# Reading a Nanobody Interface, One Mutation at a Time

The target is a PIN domain nuclease from Streptomyces, a member of a family whose enzymes typically cut RNA. The binder is a nanobody, a single antibody domain that reaches its target mainly through three variable loops, the CDRs. Every structure here, and every gain, loss or tie, is a computational estimate, not a measurement.

Target sequence: MAGQFVVYDAGALVAAQRKQGRFCLLHQTLVAARRTLLVPVPVYVQVYRADPRQHGLHVVLKAAELHRADRNIADLAARALRETGTDDAVDAIVAATAVAHRAPVVTGDEGDIRSLLEALDAFKHPVLAV
Starting nanobody sequence: QVQLQESGGGLVQAGGSLRLSCAASGSHFSMSVTGWYRQAPGKEREFVATIISSEFTIYADSVKGRFTISRDNAKNTVYLQMNSLKPEDTAVYYCAVLTVHPGGDTKIRRYWGQGTQVTVSS

This is the structural model for those sequences.
């Protein structure tokens, strides 16, 4: 159960919108592997504009599950921000969601996500760069 | 065009090991993802394992810890090391390659091998 989730951040969804080849291969692979694709609600808010030109994004979002952070995830995100001295709440929620579900993160910015994961003691947590 | 040749299947006793190979020709694997699938009689084809061109691998829960996927880019070959085999692993194993051409073509193309039989006896 816990190994069935993958978390997409905003950069992953931007890559989806652009139909980037590496993202497309990874996404198809994860779907074929029957992984549940989690998009945290704040990530959705960052990328979605109800724009017909976002067709690549719409296809991916239709296959994904919108994920609401609970109190435990919110507390982890706040801790990650405090420990890194940073203020990107959405990235922190991505990292916290990934830790809570033991889920790999697909991201356009591996460095920032890895820093937040390490602040949550998730060393060697899988990160899939796109 | 990609041509895939699976090998390494056979009959093995439960608890034994086999190593499957998938040799590819006619493509450049820098923009591809290779995986293994299997199909038991009367069942749908199911995902087994995949290797992304980086060091990341993904396994079906049923094989995690027993199977290892690896890749030799110089030989254009992907391997599936299958340990601790169980009768439930009996199936035809298929190699599949998903590709995107360099230069912006976003259409994903999927190529399948012909399959190799793995039979695990109790």
């Amino acid at each position: 159960m816990a190994g069935q989730f993958v978390v997409y951040d905003a950069g992953a969804l931007v890559a989806a919108q652009r139909k980037q080849g590496r993202f497309c291969l990874l996404h198809q692979t994860l779907v074929a592997a029957r992984r549940t694709l989690l998009v945290p609600v704040p990530v959705y808010v960052q990328v979605y504009r109800a724009d017909p030109r976002q067709h690549g994004l719409h296809v991916v979002l239709k296959a994904a599950e919108l994920h609401r952070a609970d109190r435990n995830i919110a507390d982890l995100a706040a801790r990650a921000l405090r420990e890194t001295g940073t203020d990107d709440a959405v990235d922190a929620i991505v990292a916290a969601t990934a830790v809570a579900h033991r889920a790999p993160v697909v991201t356009g910015d591996e460095g920032d996500i890895r820093s937040l994961l390490e602040a949550l003691d998730a060393f060697k947590h899988p990160v899939l760069a796109v | 065009q990609v041509q895939l040749q699976e090998s390494g299947g056979g009959l093995v006793q439960a608890g034994g090991s086999l190593r499957l190979s998938c040799a590819a020709s006619g493509s450049h694997f820098s923009m591809s993802v290779t995986g293994w699938y299997r199909q038991a009689p009367g069942k749908e084809r199911e995902f087994v394992a995949t290797i992304i061109s980086s060091e990341f691998t993904i396994y079906a829960d049923s094989v995690k810890g027993r199977f290892t996927i690896s890749r030799d880019n110089a030989k254009n070959t992907v391997y599936l090391q299958m340990n601790s085999l169980k009768p439930e692993d009996t199936a035809v194993y298929y190699c599949a390659v998903l590709t995107v051409h360099p230069g912006g073509d976003t259409k994903i193309r999927r190529y399948w091998g012909q399959g190799t039989q793995v039979t695990v006896s109790s």

Residues are numbered straight along each chain, not by an antibody scheme.

In the starting model, the nanobody sits on a largely greasy patch of target helix. Binder Val33 in CDR1 rests on target Leu25 and Thr29. In CDR2, binder Thr50 meets target Thr29, Ile52 meets Leu26, Phe56 meets Leu128 and Ile58 meets Ala33. In CDR3, binder Leu98 and Val100 lean on target Leu25, Val100 also reaches Gly21, and Ile108 covers Cys24, Leu25 and Gln28. From the framework, binder Phe47 touches target Ala33, while binder Lys64 lies near target Arg35, two positive charges that should repel. This design is the first current lead, and each round changes whichever design leads at that point.

## Round 1: leucine 98 to isoleucine

Q: Does the mutation leucine 98 to isoleucine, in CDR3, disrupt the binder's predicted association with the target?

A: Yes, association is predicted to be plainly disrupted, so the starting design stays the current lead. Binder Leu98 rests on target Leu25, but the model cannot place Ile98 with confidence. The two side chains are equally greasy and equal in size, differing only in where they branch, so the contacts leave the drop largely unexplained.

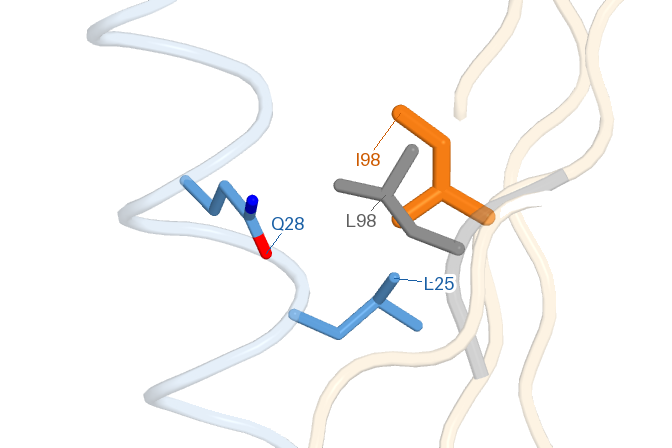
Leucine 98 to isoleucine near target Leu25 and Gln28, with the old side chain in gray, the new one in orange and the target's residues in blue. The close-ups each come from a single predicted structure, whose polar contacts are dashed; the discussion ignores those that don't recur across predictions.

## Round 2: methionine 31 to valine

Q: How would you describe the predicted impact of methionine 31 to valine, in CDR1, on binding?

A: Negligible, most likely, and the current lead does not change. Binder Met31 only grazes target Leu25, and the position of Val31 is uncertain. Trading one greasy side chain for a shorter one probably matters little where so little contact exists to lose.

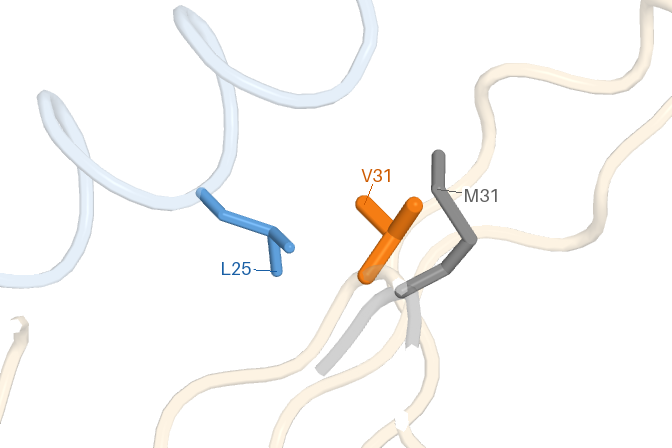
Methionine 31 to valine, shown with target Leu25.

## Round 3: valine 33 to isoleucine

Q: Would the valine 33 to isoleucine variant, changed in CDR1, hurt the binder's predicted grip on the target?

A: No, it is predicted to improve the grip by a plain margin, and Ile33 carries forward in a new current lead. Both side chains rest on target Leu25 and Thr29. Isoleucine is slightly larger and greasier, which may let it cover this surface better. Elsewhere, binder Glu55 now forms a salt bridge with target Arg114, pairing opposite charges, and that may contribute too.

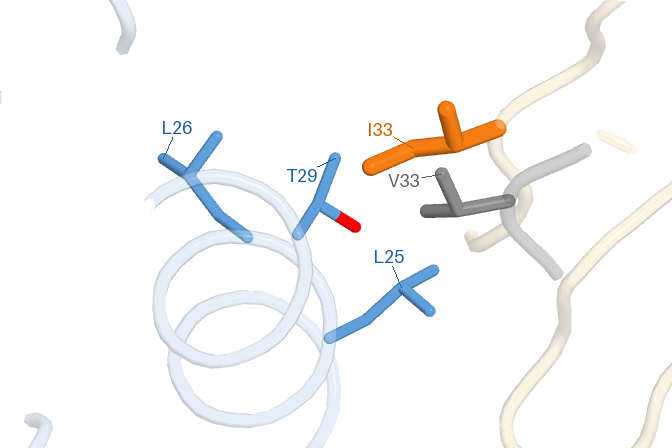
Valine 33 to isoleucine, shown with target Leu25, Leu26 and Thr29.

## Round 4: isoleucine 108 to tyrosine

Q: How does isoleucine 108 to tyrosine, in CDR3, alter the way the binder is predicted to recognise the target?

A: Recognition worsens by a large margin in the prediction, so the current lead keeps Ile108. In that lead, binder Ile108 lies against target Leu25 and Gln28. Tyr108 has no reliable placement, so its contacts cannot be read. A likely reason is that the bulkier, more polar ring does not suit a spot that holds a compact greasy side chain.

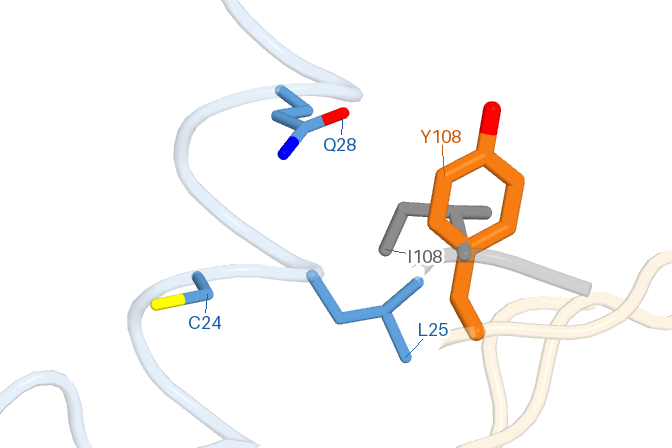
Isoleucine 108 to tyrosine, with the variant laid onto the earlier design's pose, near target Cys24, Leu25 and Gln28.

## Round 5: phenylalanine 56 to tyrosine

Q: Does the mutation phenylalanine 56 to tyrosine, in CDR2, disrupt the binder's predicted association with the target?

A: No, association is predicted to be strongly promoted, and Tyr56 joins Ile33 in the new current lead. Before and after, the ring at binder position 56 rests on target Leu30, Pro104 and Leu128. Tyrosine keeps the aromatic ring and adds a polar hydroxyl, which perhaps suits the surroundings better. No new contact appears, however, so the size of the gain is not accounted for.

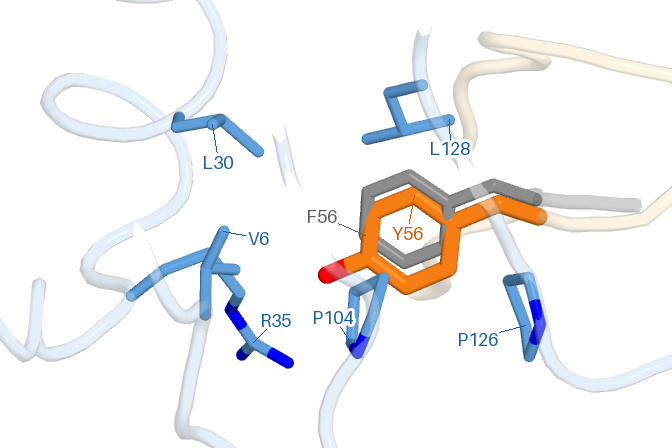
Phenylalanine 56 to tyrosine, shown with target Val6, Leu30, Arg35, Pro104, Pro126 and Leu128.

## Round 6: tyrosine 56 to histidine with leucine 98 to valine

Q: How would you describe the predicted impact on binding of tyrosine 56 to histidine in CDR2, made together with leucine 98 to valine in CDR3?

A: Negative, most likely, and by a large margin, so neither mutation is kept. In the current lead, binder Tyr56 covers target Leu30, Pro104 and Leu128, while Leu98 rests on target Leu25. Neither replacement settles into a trustworthy position. Histidine offers a smaller, more polar ring and valine a shorter greasy chain, so either could cost contact. Made together, they cannot be blamed separately.

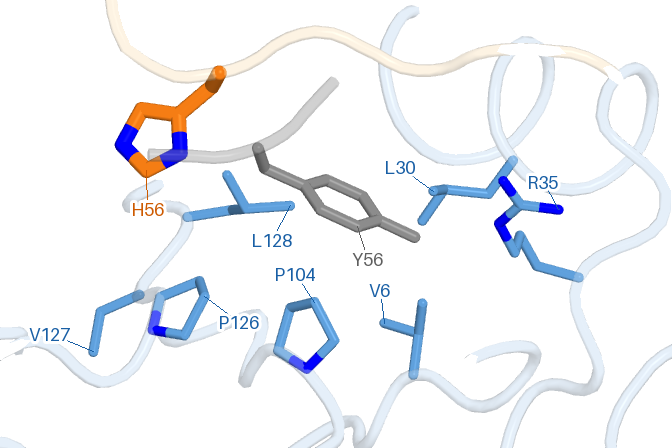
Tyrosine 56 to histidine, shown with target Val6, Leu30, Arg35, Pro104, Pro126, Val127 and Leu128.

## Round 7: isoleucine 108 to asparagine

Q: Would the isoleucine 108 to asparagine variant, changed in CDR3, hurt the binder's predicted grip on the target?

A: Yes, it is predicted to weaken binding plainly, and Ile108 stays in the current lead. Binder Ile108 covers target Cys24, Leu25 and Gln28, whereas Asn108 keeps only Leu25. Binder Val100 picks up target Leu25, but binder Met31 loses Arg22. Asparagine is polar, so it probably makes a poor substitute for a greasy side chain here.

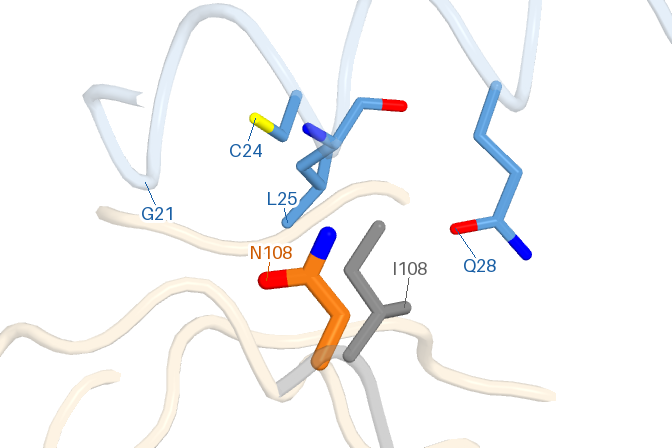
Isoleucine 108 to asparagine, shown with target Gly21, Cys24, Leu25 and Gln28.

## Round 8: isoleucine 52 to aspartate

Q: How does isoleucine 52 to aspartate, in CDR2, alter the way the binder is predicted to recognise the target?

A: Recognition is predicted to worsen greatly, so the current lead retains Ile52. That side chain nestles against target Leu26, Thr29 and Leu128. The modelled position of Asp52 is too uncertain to interpret. The probable cause is its negative charge, which is costly to bury against greasy neighbours.

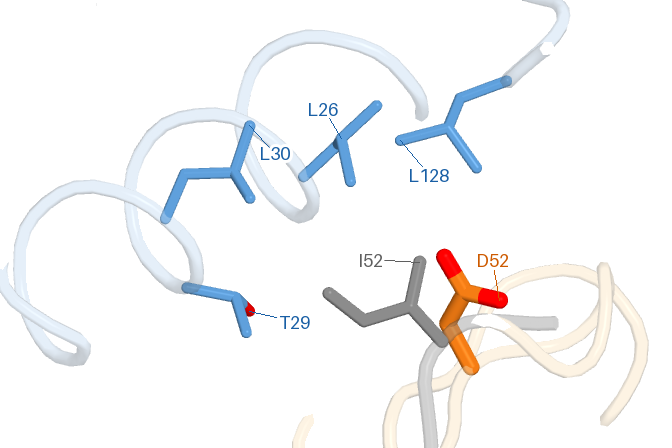
Isoleucine 52 to aspartate, with the variant laid onto the earlier design's pose, near target Leu26, Thr29, Leu30 and Leu128.

## Round 9: threonine 106 to glutamine

Q: Does the mutation threonine 106 to glutamine, in CDR3, disrupt the binder's predicted association with the target?

A: No, association is predicted to be essentially unaffected, and the current lead stands. Binder Thr106 lightly brushes target Lys19, Gln20 and Gly21. The longer Gln106 side chain hydrogen-bonds to the backbone of target Gly21, and binder Val100 gains contact with target Leu25. These apparent gains bring no predicted benefit, perhaps because the new hydrogen bond merely replaces one with water.

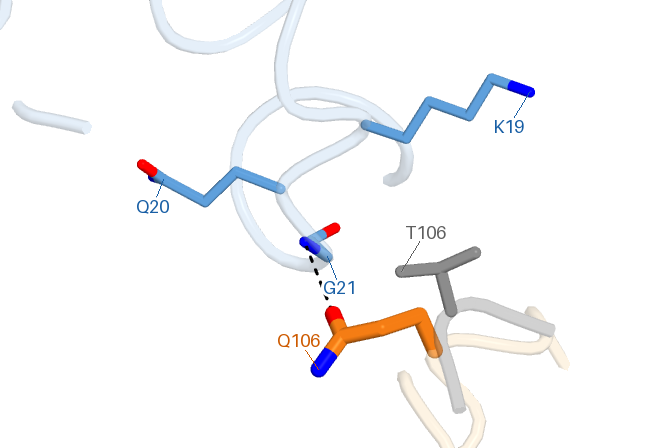
Threonine 106 to glutamine, shown with target Lys19, Gln20 and Gly21.

## Round 10: arginine 110 to leucine

Q: How would you describe the predicted impact of arginine 110 to leucine, in CDR3, on binding?

A: Negative, most likely, and severely so; the current lead keeps Arg110. Binder Arg110 makes only light contact with target Gln28, and Leu110 makes no lasting contact at all. Leucine lacks arginine's charge and hydrogen-bonding ability, which may matter beside a polar glutamine. Even so, the loss looks larger than such a light touch would explain.

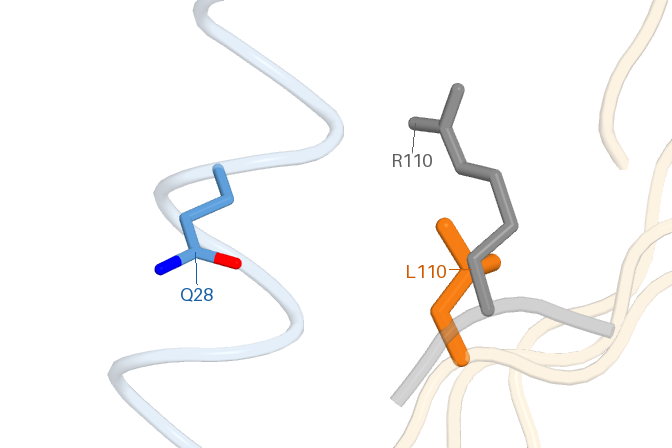
Arginine 110 to leucine, shown with target Gln28.

## Round 11: isoleucine 33 to proline

Q: Would the isoleucine 33 to proline variant, changed in CDR1, hurt the binder's predicted grip on the target?

A: Yes, it is predicted to weaken binding plainly, so Ile33 remains in the current lead. Binder Ile33 now covers target Leu25, Leu26 and Thr29, and Pro33 gives up Leu26. Binder Ile52 also loses target Leu128. New contacts from binder Leu98 to target Thr29 and from Val100 to Leu25 do not make up the difference. Proline's smaller side chain probably covers less of the greasy surface.

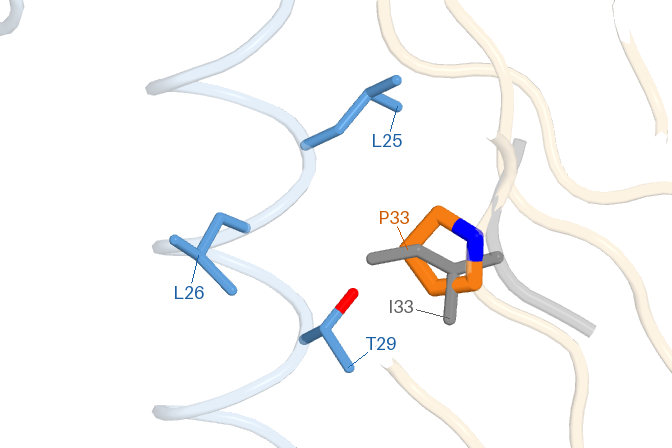
Isoleucine 33 to proline, shown with target Leu25, Leu26 and Thr29.

## Round 12: threonine 99 to proline

Q: How does threonine 99 to proline, in CDR3, alter the way the binder is predicted to recognise the target?

A: Recognition worsens by a large margin in the prediction, and Thr99 stays in the current lead. Binder Thr99 itself only skims target Leu25, and Pro99 has no stable contact, yet the whole binder shifts. Binder Met31 lets go of target Arg22, and Ile33 and Ile52 let go of Thr29. In exchange, binder Ser32 hydrogen-bonds to target Arg22, while Phe47 and Thr50 move onto Thr29. Proline stiffens a backbone, so the loop may no longer hold its earlier shape.

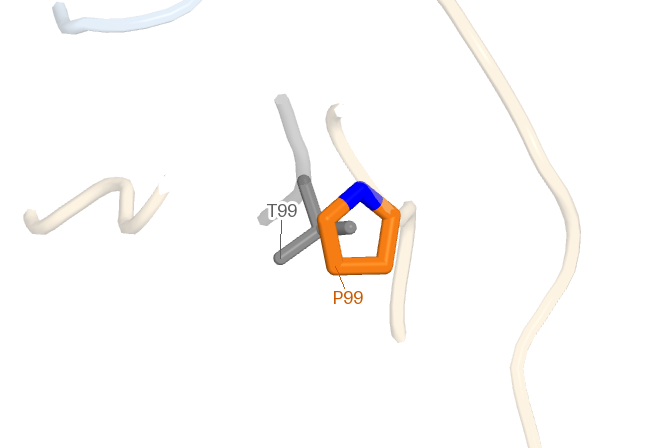
Threonine 99 to proline, with the old binder laid onto the new pose; no target residue lies close enough to be drawn.

## Round 13: leucine 98 to glycine with histidine 101 to aspartate

Q: Does the pair leucine 98 to glycine and histidine 101 to aspartate, both in CDR3, disrupt the binder's predicted association with the target?

A: No, association is predicted to be strongly promoted, and both mutations enter the new current lead beside Ile33 and Tyr56. Binder Leu98 rests on target Leu25, which Gly98 scarcely reaches; position 101 has no steady target contact before or after. Elsewhere, the backbone of binder Ser30 hydrogen-bonds to target Arg22, Phe47 meets Ala33 and Val100 meets Leu25, though Ile108 loses Gln28. Removing the bulky leucine may make room for Val100, but the pair's gain cannot be assigned to either mutation.

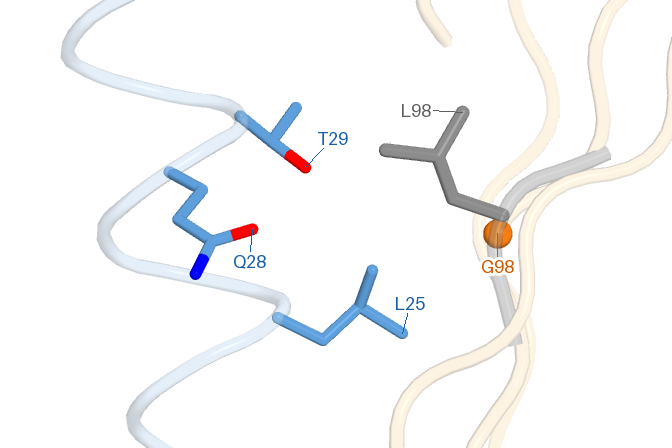
Leucine 98 to glycine, shown with target Leu25, Gln28 and Thr29.

## Round 14: isoleucine 58 to valine

Q: How would you describe the predicted impact of isoleucine 58 to valine, in CDR2, on binding?

A: Negligible, most likely, so the current lead is unchanged. Isoleucine and valine at binder position 58 both lie against target Ala33 and Arg35. Valine is only slightly smaller and just as greasy, which probably explains the tie.

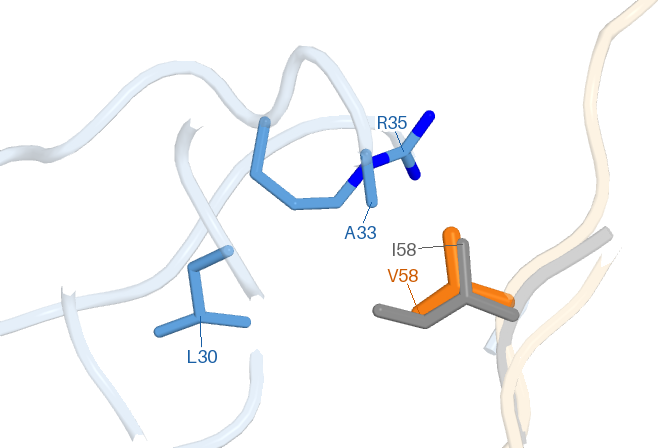
Isoleucine 58 to valine, shown with target Leu30, Ala33 and Arg35.

## Round 15: serine 53 to threonine

Q: Would the serine 53 to threonine variant, changed in CDR2, hurt the binder's predicted grip on the target?

A: No, binding is predicted to hold steady, and Ser53 stays in the current lead. Either side chain at binder position 53 just grazes target Leu128. Threonine keeps the hydroxyl and adds a little greasy bulk, a small change at a lightly used spot. Binder Lys64 does come near target Arg35, an unhelpful meeting of like charges, but with no clear predicted cost.

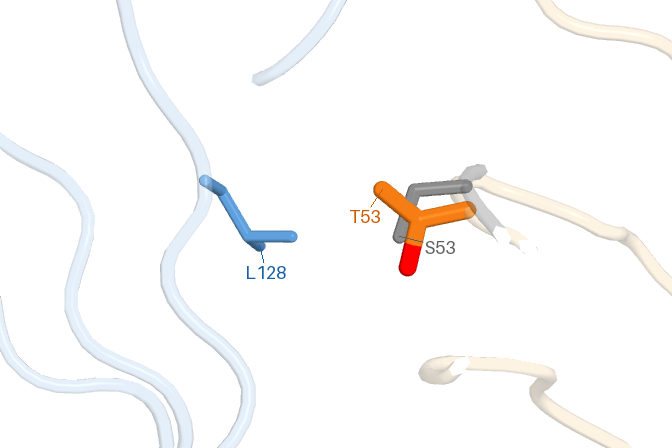
Serine 53 to threonine, shown with target Leu128.

## Round 16: tyrosine 56 to glycine

Q: How does tyrosine 56 to glycine, in CDR2, alter the way the binder is predicted to recognise the target?

A: Recognition is predicted to worsen greatly, so Tyr56 stays. The tyrosine covers target Leu30, Pro104 and Leu128, while Gly56 only grazes Leu128. Binder Ser30 loses its backbone hydrogen bond to target Arg22, Met31 loses Leu25 and Ile33 loses Thr29. Binder Phe47 gains target Ala32, the backbone of Tyr59 hydrogen-bonds to Arg35, and Asp61 hydrogen-bonds to Gln4, without compensating. The likely reason is simple: glycine has no side chain to replace the lost ring.

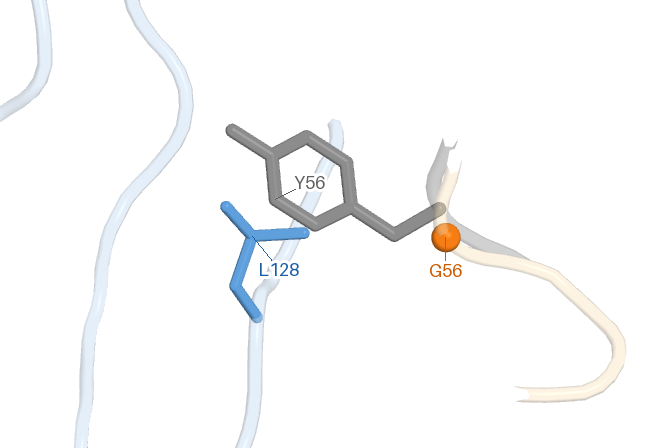
Tyrosine 56 to glycine, with the old binder laid onto the new pose, near target Leu128.

## The final design

The best design overall is the lead from round 13, carrying Ile33, Tyr56, Gly98 and Asp101. It is predicted to bind far better than the starting design.

Final nanobody sequence: QVQLQESGGGLVQAGGSLRLSCAASGSHFSMSITGWYRQAPGKEREFVATIISSEYTIYADSVKGRFTISRDNAKNTVYLQMNSLKPEDTAVYYCAVGTVDPGGDTKIRRYWGQGTQVTVSS

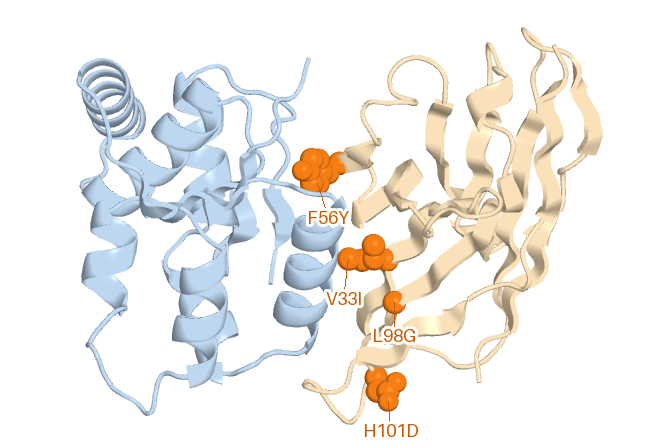
The whole final complex, with the target in pale blue, the binder in pale orange and the side chains that differ from the start as orange spheres.

## What this target wants from a binder

The predictions favor a greasy core with an aromatic ring at its edge. At binder position 56, tyrosine is preferred to phenylalanine, and glycine is very costly; histidine also fared badly, though only alongside another mutation. At position 33, isoleucine is favored over valine and proline, against target Leu25, Leu26 and Thr29. Position 108 favors isoleucine over both tyrosine and asparagine, and position 52 favors isoleucine over a buried negative charge.

Polar contacts matter too. The predictions favor keeping Arg110, which hydrogen-bonds to target Gln28 in the final model, and Glu55, which pairs with target Arg114, although position 55 was never varied. Proline at position 99 is best avoided.

Position 98 needs more caution. Isoleucine alone looked worse than leucine, valine failed in company, and glycine succeeded only together with Asp101, so its ideal side chain remains open. The single swaps tried at positions 31, 53, 58 and 106 changed little, which suggests some freedom there, at least for similarly modest changes.